Nanobody edits against a putative integron gene cassette protein

The target, a putative integron gene cassette protein from an unclassified Hyphomicrobium, had this sequence: MTNEPRHRRTGETLSEVIAQHPNELPYDAVALMHIVPTGRVNFGLTGDALTDYVRRSVRALLEAGAVPVTHIPGNGYEFTYETKYGSTIDEITEGVVKEWLTLPDDPLVLAGEGAWFARPDPKFPKYVKLD

The starting nanobody, numbered sequentially rather than by an antibody scheme, was: QVQLQESGGGLVQAGGSLRLSCAASEHTYGFFAMGWFRQAPGKEREFVAAITWATGRTYYADSVKGRFTISRDNAKRTQYLQMSSLKPEDTAVYYCAAGDRFSRIDRPESYDYWGQGTQVTVSS

This is the structural model for those sequences.
């Protein structure tokens, strides 16, 4: 808790930023292409510290009611539930992290191949559908 | 660091149209949202419109809904604000913005990068 890394521009702690990730869910899906660059660029995280930050961020999204989803082509609000990671928060978190660690460190690759998360929200015209 | 540069402002008659552009100096892959705010003399900066990075959802202030359209071209690193049916009360300096988060998408503190502003003046 003490001596946490701080956001290079705002001074927010890493814990504060992780806690804020779910605040994005009402507006759009949240993906590793958002989460990973924040840790690398704004906090200077690498290696195990980056991995721990990503794990904590994914867990925070899931605990706020997000589910893993497949992205859909084009501009749409319909997401399909992604089941490949498992069913519990722990299984999904570790599955997402394991998959991410196999990918090149490239936001475009993360957008296409990394995990996406969305929260079912009746205020949107469409939302997460089960397969 | 990302720098934003607006263009397309100017003087226009009421009922007319303008298209504002905002170009980013670097790739914006890490941004959650891009948006426009405006500020009239003696008033606080107010939200106009925003577009999300991933799914391209758009959000508008009530005062501009149906008249303004935000869009983006990620390949050109540019976002656009098409303004139609302009009114004298639309007169303001318009600022483009980009943020690495879009919680409270209508709040200026959700945006980390800002352009210099471009004046739009709508004569009655």
């Amino acid at each position: 808790m003490t001596n946490e890394p701080r956001h290079r521009r705002t001074g927010e702690t890493l814990s504060e930023v992780i806690a804020q990730h779910p605040n994005e869910l009402p507006y759009d899906a949240v993906a590793l292409m958002h989460i990973v660059p924040t840790g690398r660029v704004n906090f200077g995280l690498t290696g195990d510290a980056l991995t721990d930050y990503v794990r904590r961020s994914v867990r925070a999204l899931l605990e706020a009611g997000a589910v893993p989803v497949t992205h859909i082509p084009g501009n749409g609000y319909e997401f399909t539930y992604e089941t490949k990671y498992g069913s519990t928060i722990d299984e999904i978190t570790e599955g997402v992290v394991k998959e991410w660690l196999t990918l090149p460190d490239d936001p475009l690759v993360l957008a296409g191949e990394g995990a996406w998360f969305a929260r079912p929200d009746p205020k949107f015209p469409k939302y997460v559908k089960l397969d | 660091q990302v720098q934003l540069q607006e263009s397309g402002g100017g003087l226009v008659q009421a009922g007319g149209s303008l298209r504002l552009s905002c170009a980013a100096s670097e790739h914006t892959y890490g941004f959650f949202a891009m948006g426009w705010f405006r500020q009239a003399p003696g008033k606080e900066r107010e939200f106009v419109a925003a577009i999300t990075w991933a799914t391209g959802r758009t959000y508008y202030a009530d005062s501009v809904k149906g008249r303004f359209t935000i869009s983006r071209d990620n390949a050109k690193r540019t976002q656009y604000l098409q303004m139609s049916s302009l009114k004298p009360e639309d007169t303001a300096v318009y600022y483009c913005a980009a943020g690495d988060r879009f919680s409270r998408i209508d709040r200026p503190e959700s945006y980390d990068y800002w352009g210099q502003g471009t004046q739009v003046t709508v004569s009655s």

The site included the target's Glu24, Tyr27 and Asp28, with Arg9 and Glu12 on a loop near the N-terminus. The nanobody's CDR2 gathered around Asp28, CDR3 stretched from Tyr27 to Arg9, and CDR1 touched Glu24, His34, Pro107 and Leu108. All structures and binding effects here were computed, and none was tested experimentally. Each mutant was compared with the template, meaning the best design up to that point.

Thr52 to Tyr in CDR2, together with Arg104 to Ala in CDR3, was predicted to diminish binding. Thr52 had rested on the target's Tyr27 and Asp28 and hydrogen-bonded to Asp28, while Arg104 only grazed Tyr27. The mutant could not be placed reliably. A large ring may not fit where threonine sat, but the two edits could not be separated.

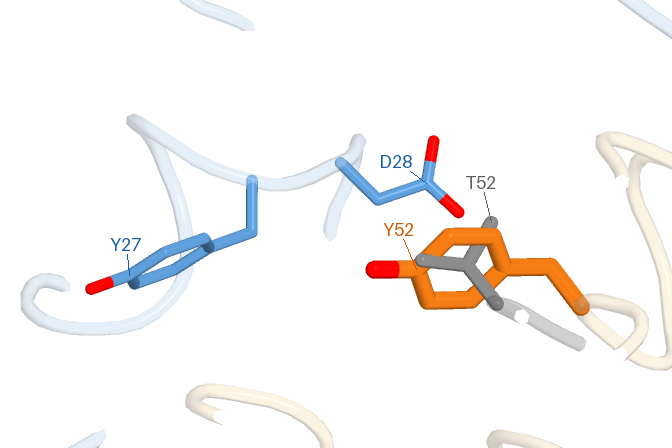
Thr52 to Tyr beside the target's Tyr27 and Asp28, with the old side chain gray, the new one orange and target residues blue. In every panel, a dashed line is a polar contact in that particular model; the text goes by what most predictions agree on, which may be fewer bonds.

With Phe32 to His in CDR1, predicted affinity decreased. The phenyl ring had lain against the target's Glu24 and His34, and the histidine version gave no dependable pose. A smaller, more polar ring probably covered that surface less well.

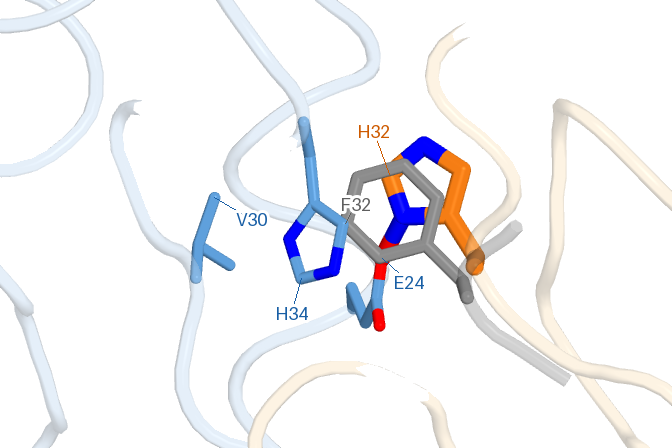
Phe32 to His, with the target's Glu24, Val30 and His34.

The CDR2 pair Ala54 to Met and Arg57 to Asp was computed to be unfavorable. Ala54 had touched the target's Trp116 and bonded to Asp28 through its backbone, and Arg57 had leaned on Tyr77. The binding mode became uncertain. Either added bulk or a new negative charge near Asp28 could have been responsible.

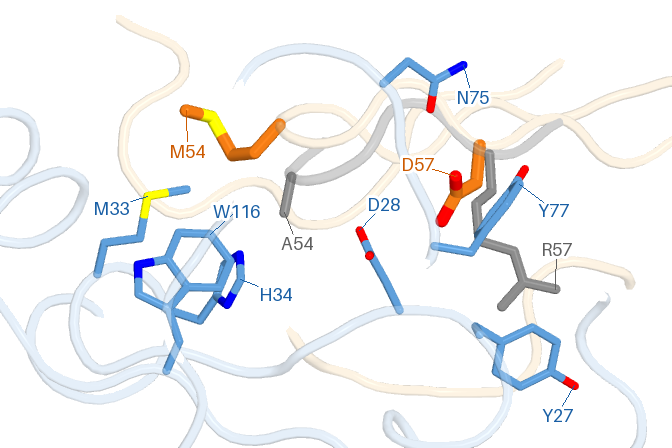
Ala54 to Met and Arg57 to Asp, overlaid on the earlier pose near the target's Asp28, Tyr77 and Trp116.

The mutant carrying Ile105 to Val in CDR3 was expected to be a weaker binder. Isoleucine had packed against the target's Tyr27, and with one carbon fewer there was no trustworthy pose. The extra reach may have been needed to meet the ring.

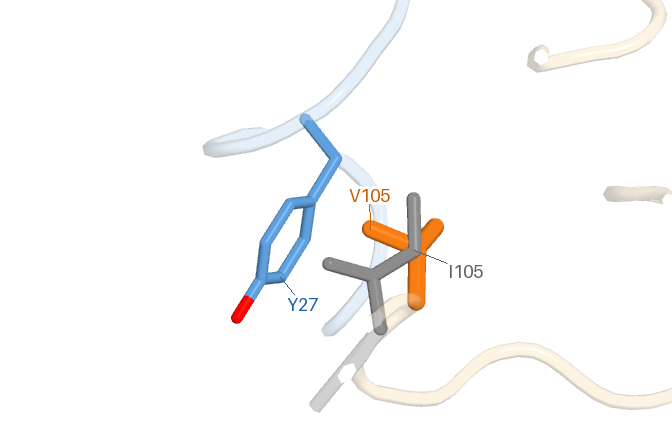
Ile105 to Val beside the target's Tyr27.

Trp53 to Tyr in CDR2, combined with Arg101 to Asn in CDR3, was predicted to boost binding. Trp53 had contacted the target's Met33, whereas tyrosine only brushed Asp28. Arg101 had formed a salt bridge with the target's Glu12 but sat near the positive Arg9. Asparagine instead hydrogen-bonded to Glu12 and touched Val17, plausibly relieving that repulsion.

Elsewhere, the binder's Phe32 gained contact with Tyr27 and Asp28, and its Asp100 bonded to His7, while Phe102 lost its packing on Tyr27 and Asp112 its packing on Arg9. This comparison could not divide the credit, and both edits entered the template.

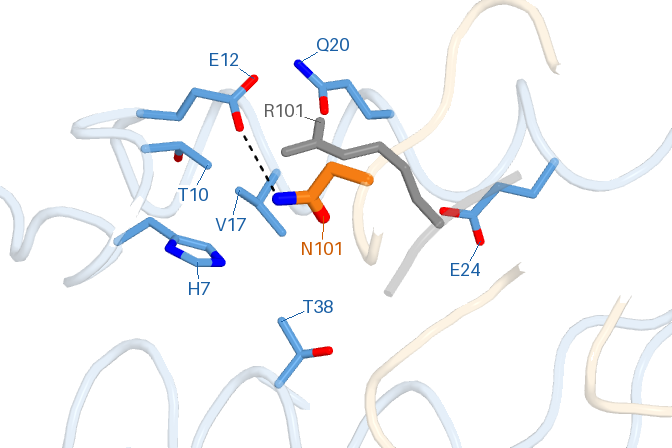
Arg101 to Asn, with the target's Glu12, Val17, Gln20 and Glu24.

Predicted affinity decreased sharply with Arg104 to Ile. Both side chains only skimmed the target's Tyr27, so direct contacts did not explain it. The binder's Asp100 traded hydrogen bonds to His7 and Asn42 for a salt bridge with Arg9, its Phe32 left Asp28, and its Arg57 met Phe124, suggesting an indirect shift of the interface.

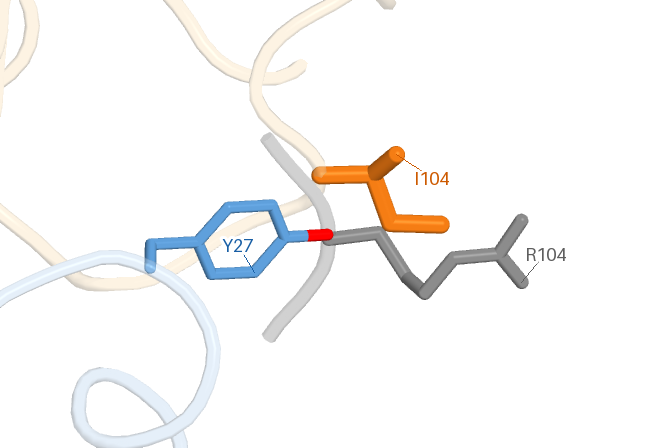
Arg104 to Ile near the target's Tyr27.

Making Phe32 to Tyr and Thr55 to Tyr together was computed to be strongly unfavorable. Phe32 had covered the target's Glu24, Tyr27 and Asp28. Thr55, in CDR2, had bonded to Asp28 through both backbone and hydroxyl while fitting against Gly76 and Phe79. No convincing pose emerged. Crowding was plausible at either position.

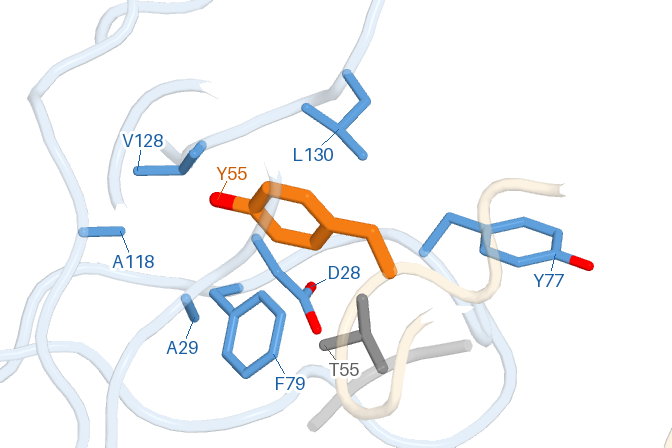
Thr55 to Tyr, with the target's Asp28, Tyr77 and Phe79.

Tyr113 to Trp in CDR3 was expected to give a stronger binder. Both rings packed against the target's Arg9, so the partner was unchanged. The broader indole may have offered better packing or a cation-pi interaction with the arginine. The template took on this edit.

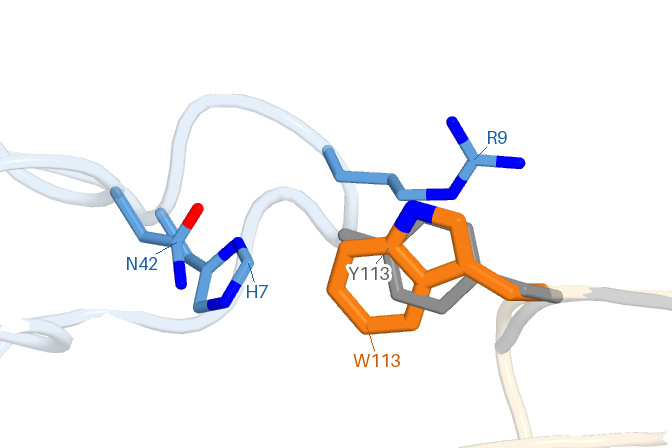
Tyr113 to Trp, with the target's His7, Arg9 and Asn42.

Asn101 to Gln was predicted to diminish binding greatly. In the current template, asparagine nestled against the target's Val17 and Gln20. Glutamine kept Val17 and bonded to Glu12 but lost Gln20. The binder's Asp100 and Asp112 gained salt bridges to Arg9, while its Thr52 came off Tyr27 and Asp112 off Thr10. One extra methylene apparently disturbed the wider fit.

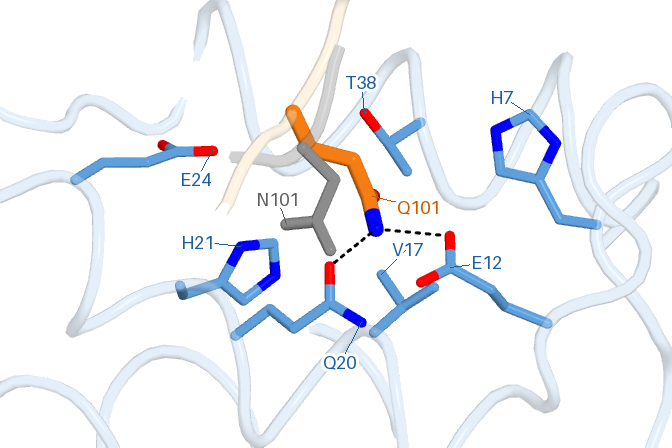
Asn101 to Gln, with the target's Glu12, Val17 and Gln20.

A mutant with Thr55 to Leu and Phe102 to Ala was expected to be a much weaker binder, and its placement was unreliable. Leucine lacked the hydroxyl of Thr55, which in this template bonded to the target's Asp28 and the Gly76 backbone. Phe102, in CDR3, had bonded to Glu24 through its backbone, which alanine could in principle also do, but neither edit was isolated.

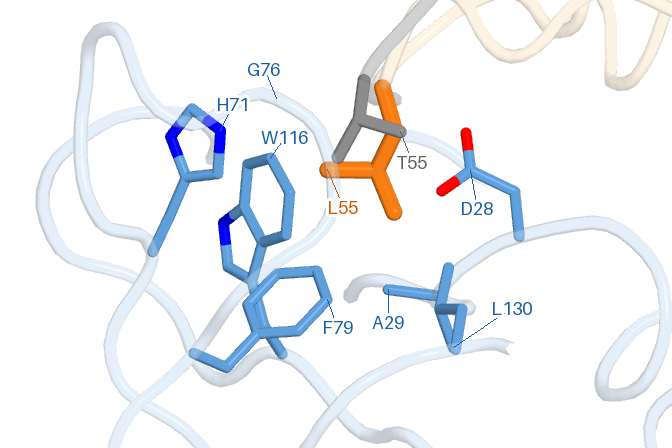
Thr55 to Leu, overlaid on the earlier pose near the target's Asp28, Gly76 and Phe79.

For Phe32 to Ile with Thr52 to Asn, predicted affinity decreased steeply. Both original residues had contacted the target's Tyr27 and Asp28, and the model found no settled pose without them. Losing the flat ring, changing the hydrogen-bond geometry at Asp28, or both may have mattered.

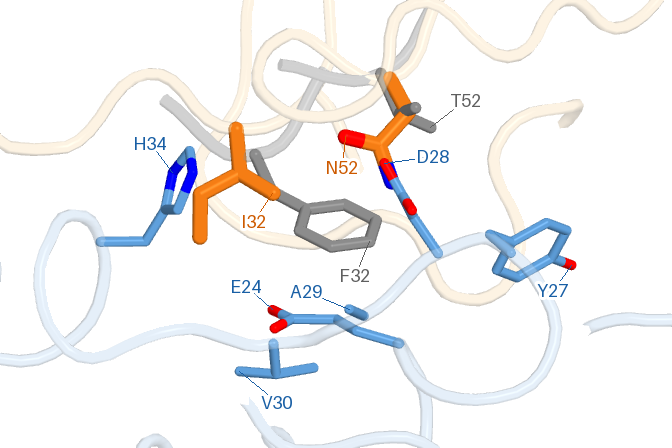
Phe32 to Ile and Thr52 to Asn, overlaid on the earlier pose near the target's Glu24, Tyr27 and Asp28.

Thr55 to Asn alone was computed to be highly unfavorable, leaving the pose in doubt. An amide can donate hydrogen bonds, but it probably could not reproduce threonine's compact fit among the target's Asp28, Gly76 and Phe79.

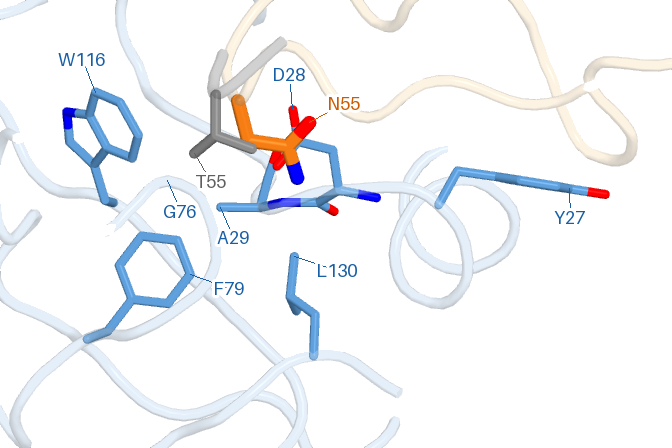
Thr55 to Asn, overlaid on the earlier pose near the target's Asp28, Gly76 and Phe79.

Thr55 to Arg was likewise predicted to diminish binding severely, with no credible pose. A positive charge might seem to suit the target's Asp28, but this long side chain was probably too big for the space threonine filled.

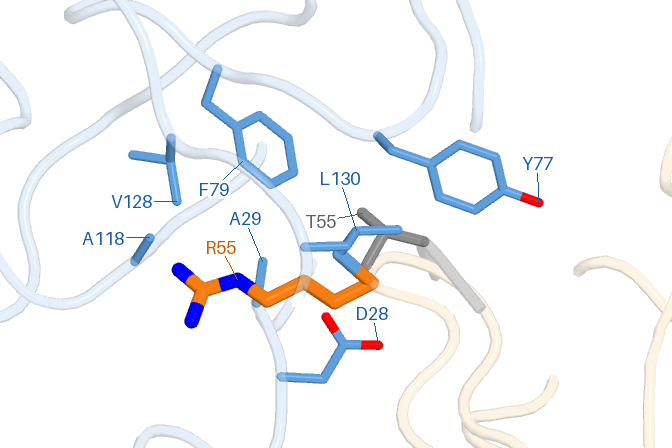
Thr55 to Arg, with the target's Asp28, Tyr77 and Phe79.

Reverting Asn101 to Arg was expected to make a far weaker binder. The salt bridge with the target's Glu12 returned, along with the like charge near Arg9, and packing on Val17 and Gln20 disappeared. The binder's Asp100 and Asp112 paired with Arg9, but Asp100 lost His7, Phe32 lost Asp28 and Thr52 lost Tyr27. This isolated asparagine's value in the template. Since neutral glutamine also fared badly, length probably mattered, and charge alone was not the explanation.

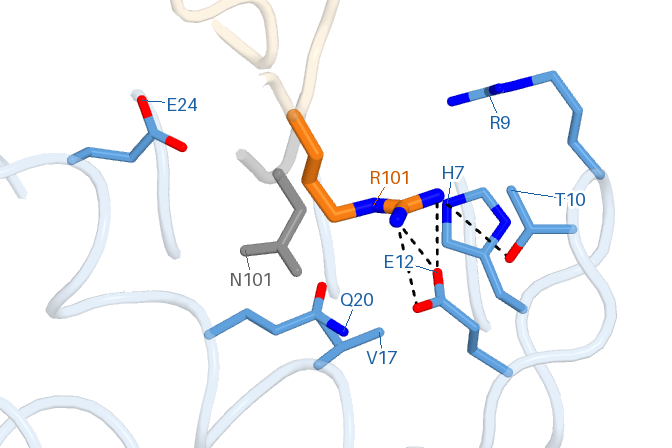
Asn101 to Arg, with the target's Arg9, Glu12, Val17 and Gln20.

With Thr55 to Ser, predicted affinity decreased, though less than with the larger replacements. Serine kept both hydrogen bonds to the target's Asp28 but lost the packing on Asp28, Gly76 and Phe79 and the bond to Gly76. The binder's Arg57 also left Leu130. Threonine's methyl group seemed to fill space and help orient the hydroxyl.

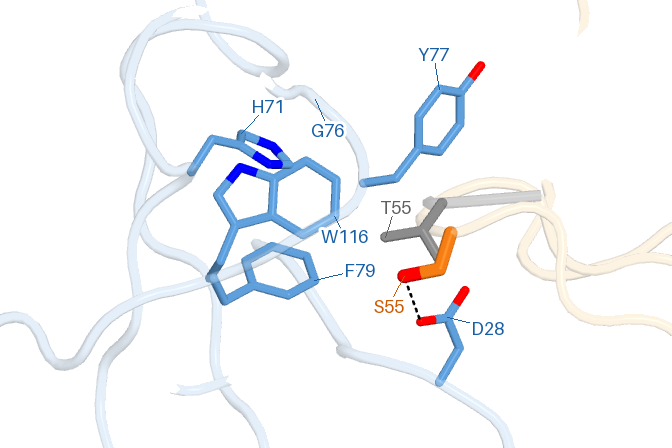
Thr55 to Ser, with the target's Asp28, Gly76 and Phe79.

Phe32 to Pro was computed to be very unfavorable, and the complex could not be modeled with confidence. Proline removed the aromatic surface that had covered the target's Glu24, Tyr27 and Asp28, and may also have distorted CDR1.

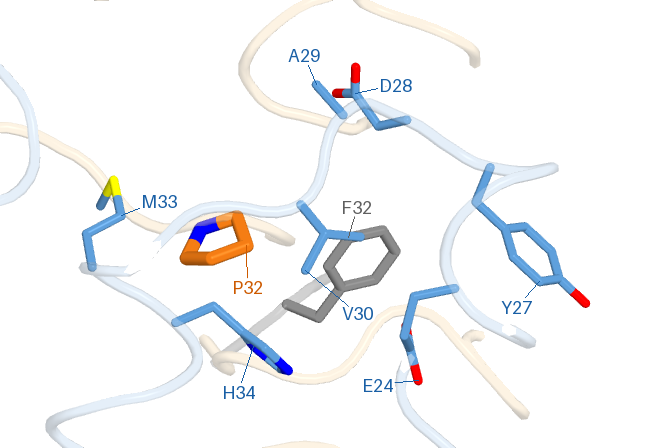
Phe32 to Pro, with the target's Glu24, Tyr27 and Asp28.

Ser103 to Asp in CDR3 was predicted to boost binding. Serine had scarcely reached the target's Asn23 and Tyr27, whereas aspartate hydrogen-bonded to Asn23, as suits a carboxylate facing an amide. The binder's Asn101 also gained a bond to the Val17 backbone, although its Arg57 lost Leu130. The new bonds were the likely benefit, and this mutant became the template.

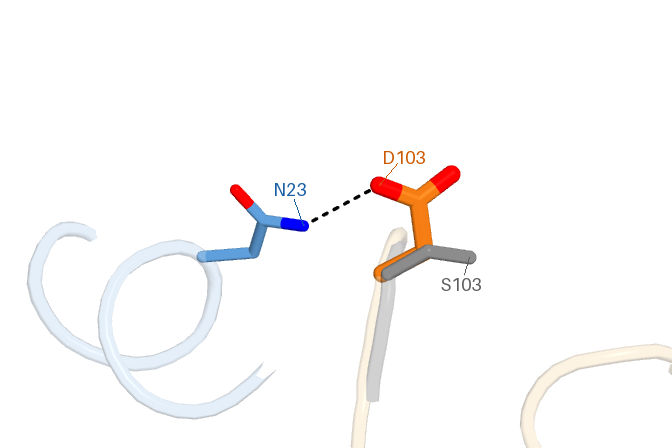
Ser103 to Asp beside the target's Asn23.

Asp112 to Glu in CDR3 was expected to yield a weaker binder. Both residues bonded to the target's Arg9 through the backbone, touched Thr10 and sat near the like-charged Glu12. Glutamate added packing on Arg9, and the binder's Arg57 met Asp28, so the contacts did not account for the loss.

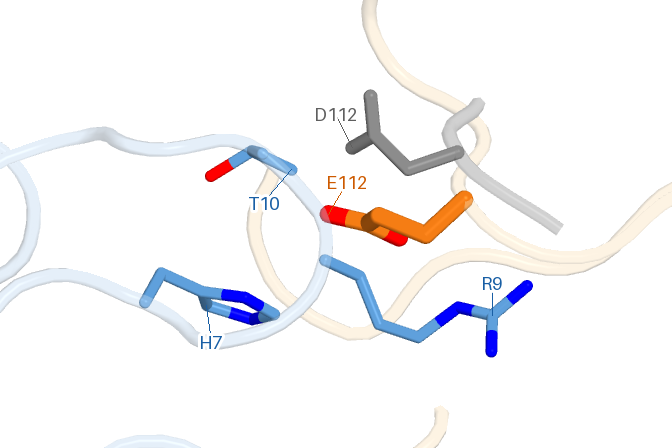
Asp112 to Glu, with the target's His7, Arg9 and Thr10.

The best design overall carried Trp53 to Tyr, Arg101 to Asn, Ser103 to Asp and Tyr113 to Trp. It was expected to be a much stronger binder than the start, although its modeled interface was only moderately confident. Its sequence was: QVQLQESGGGLVQAGGSLRLSCAASEHTYGFFAMGWFRQAPGKEREFVAAITYATGRTYYADSVKGRFTISRDNAKRTQYLQMSSLKPEDTAVYYCAAGDNFDRIDRPESYDWWGQGTQVTVSS

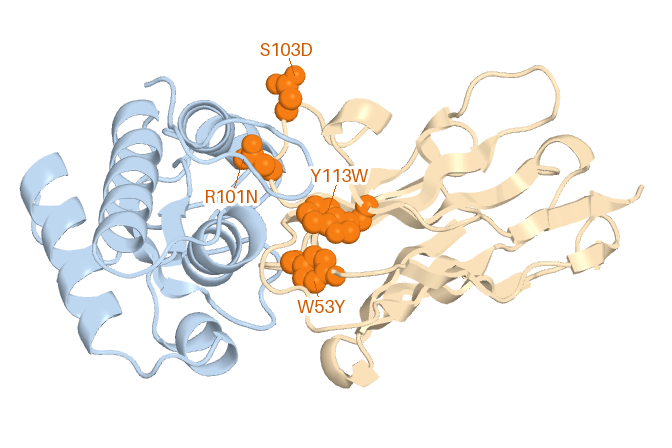
The whole final complex, with the target pale blue, the binder pale orange and side chains that differ from the start as orange spheres.

The predictions favored a close fit around the target's Tyr27 and Asp28. The binder's Thr52, Thr55 and Ala54 backbone supplied hydrogen bonds to Asp28, while its Phe32, Ile105 and Tyr59 packed on Tyr27. Position 55 needed both a hydroxyl and a methyl, position 32 did best with phenylalanine, and position 105 preferred isoleucine to valine. In CDR3, the models favored short polar side chains: Asp100 facing the target's His7 and Asn42, Asn101 facing Val17, Gln20 and Glu24, and Asp103 facing Asn23. They also favored a broad aromatic, Trp113, against the target's Arg9.

The predictions argued against bulk at binder position 55, longer side chains at 101 or 112, and replacing Arg104 just because it made little contact. Extra salt bridges to the target's Arg9 were a poor guide, since they appeared in mutants that lost other contacts and were computed to bind much more weakly.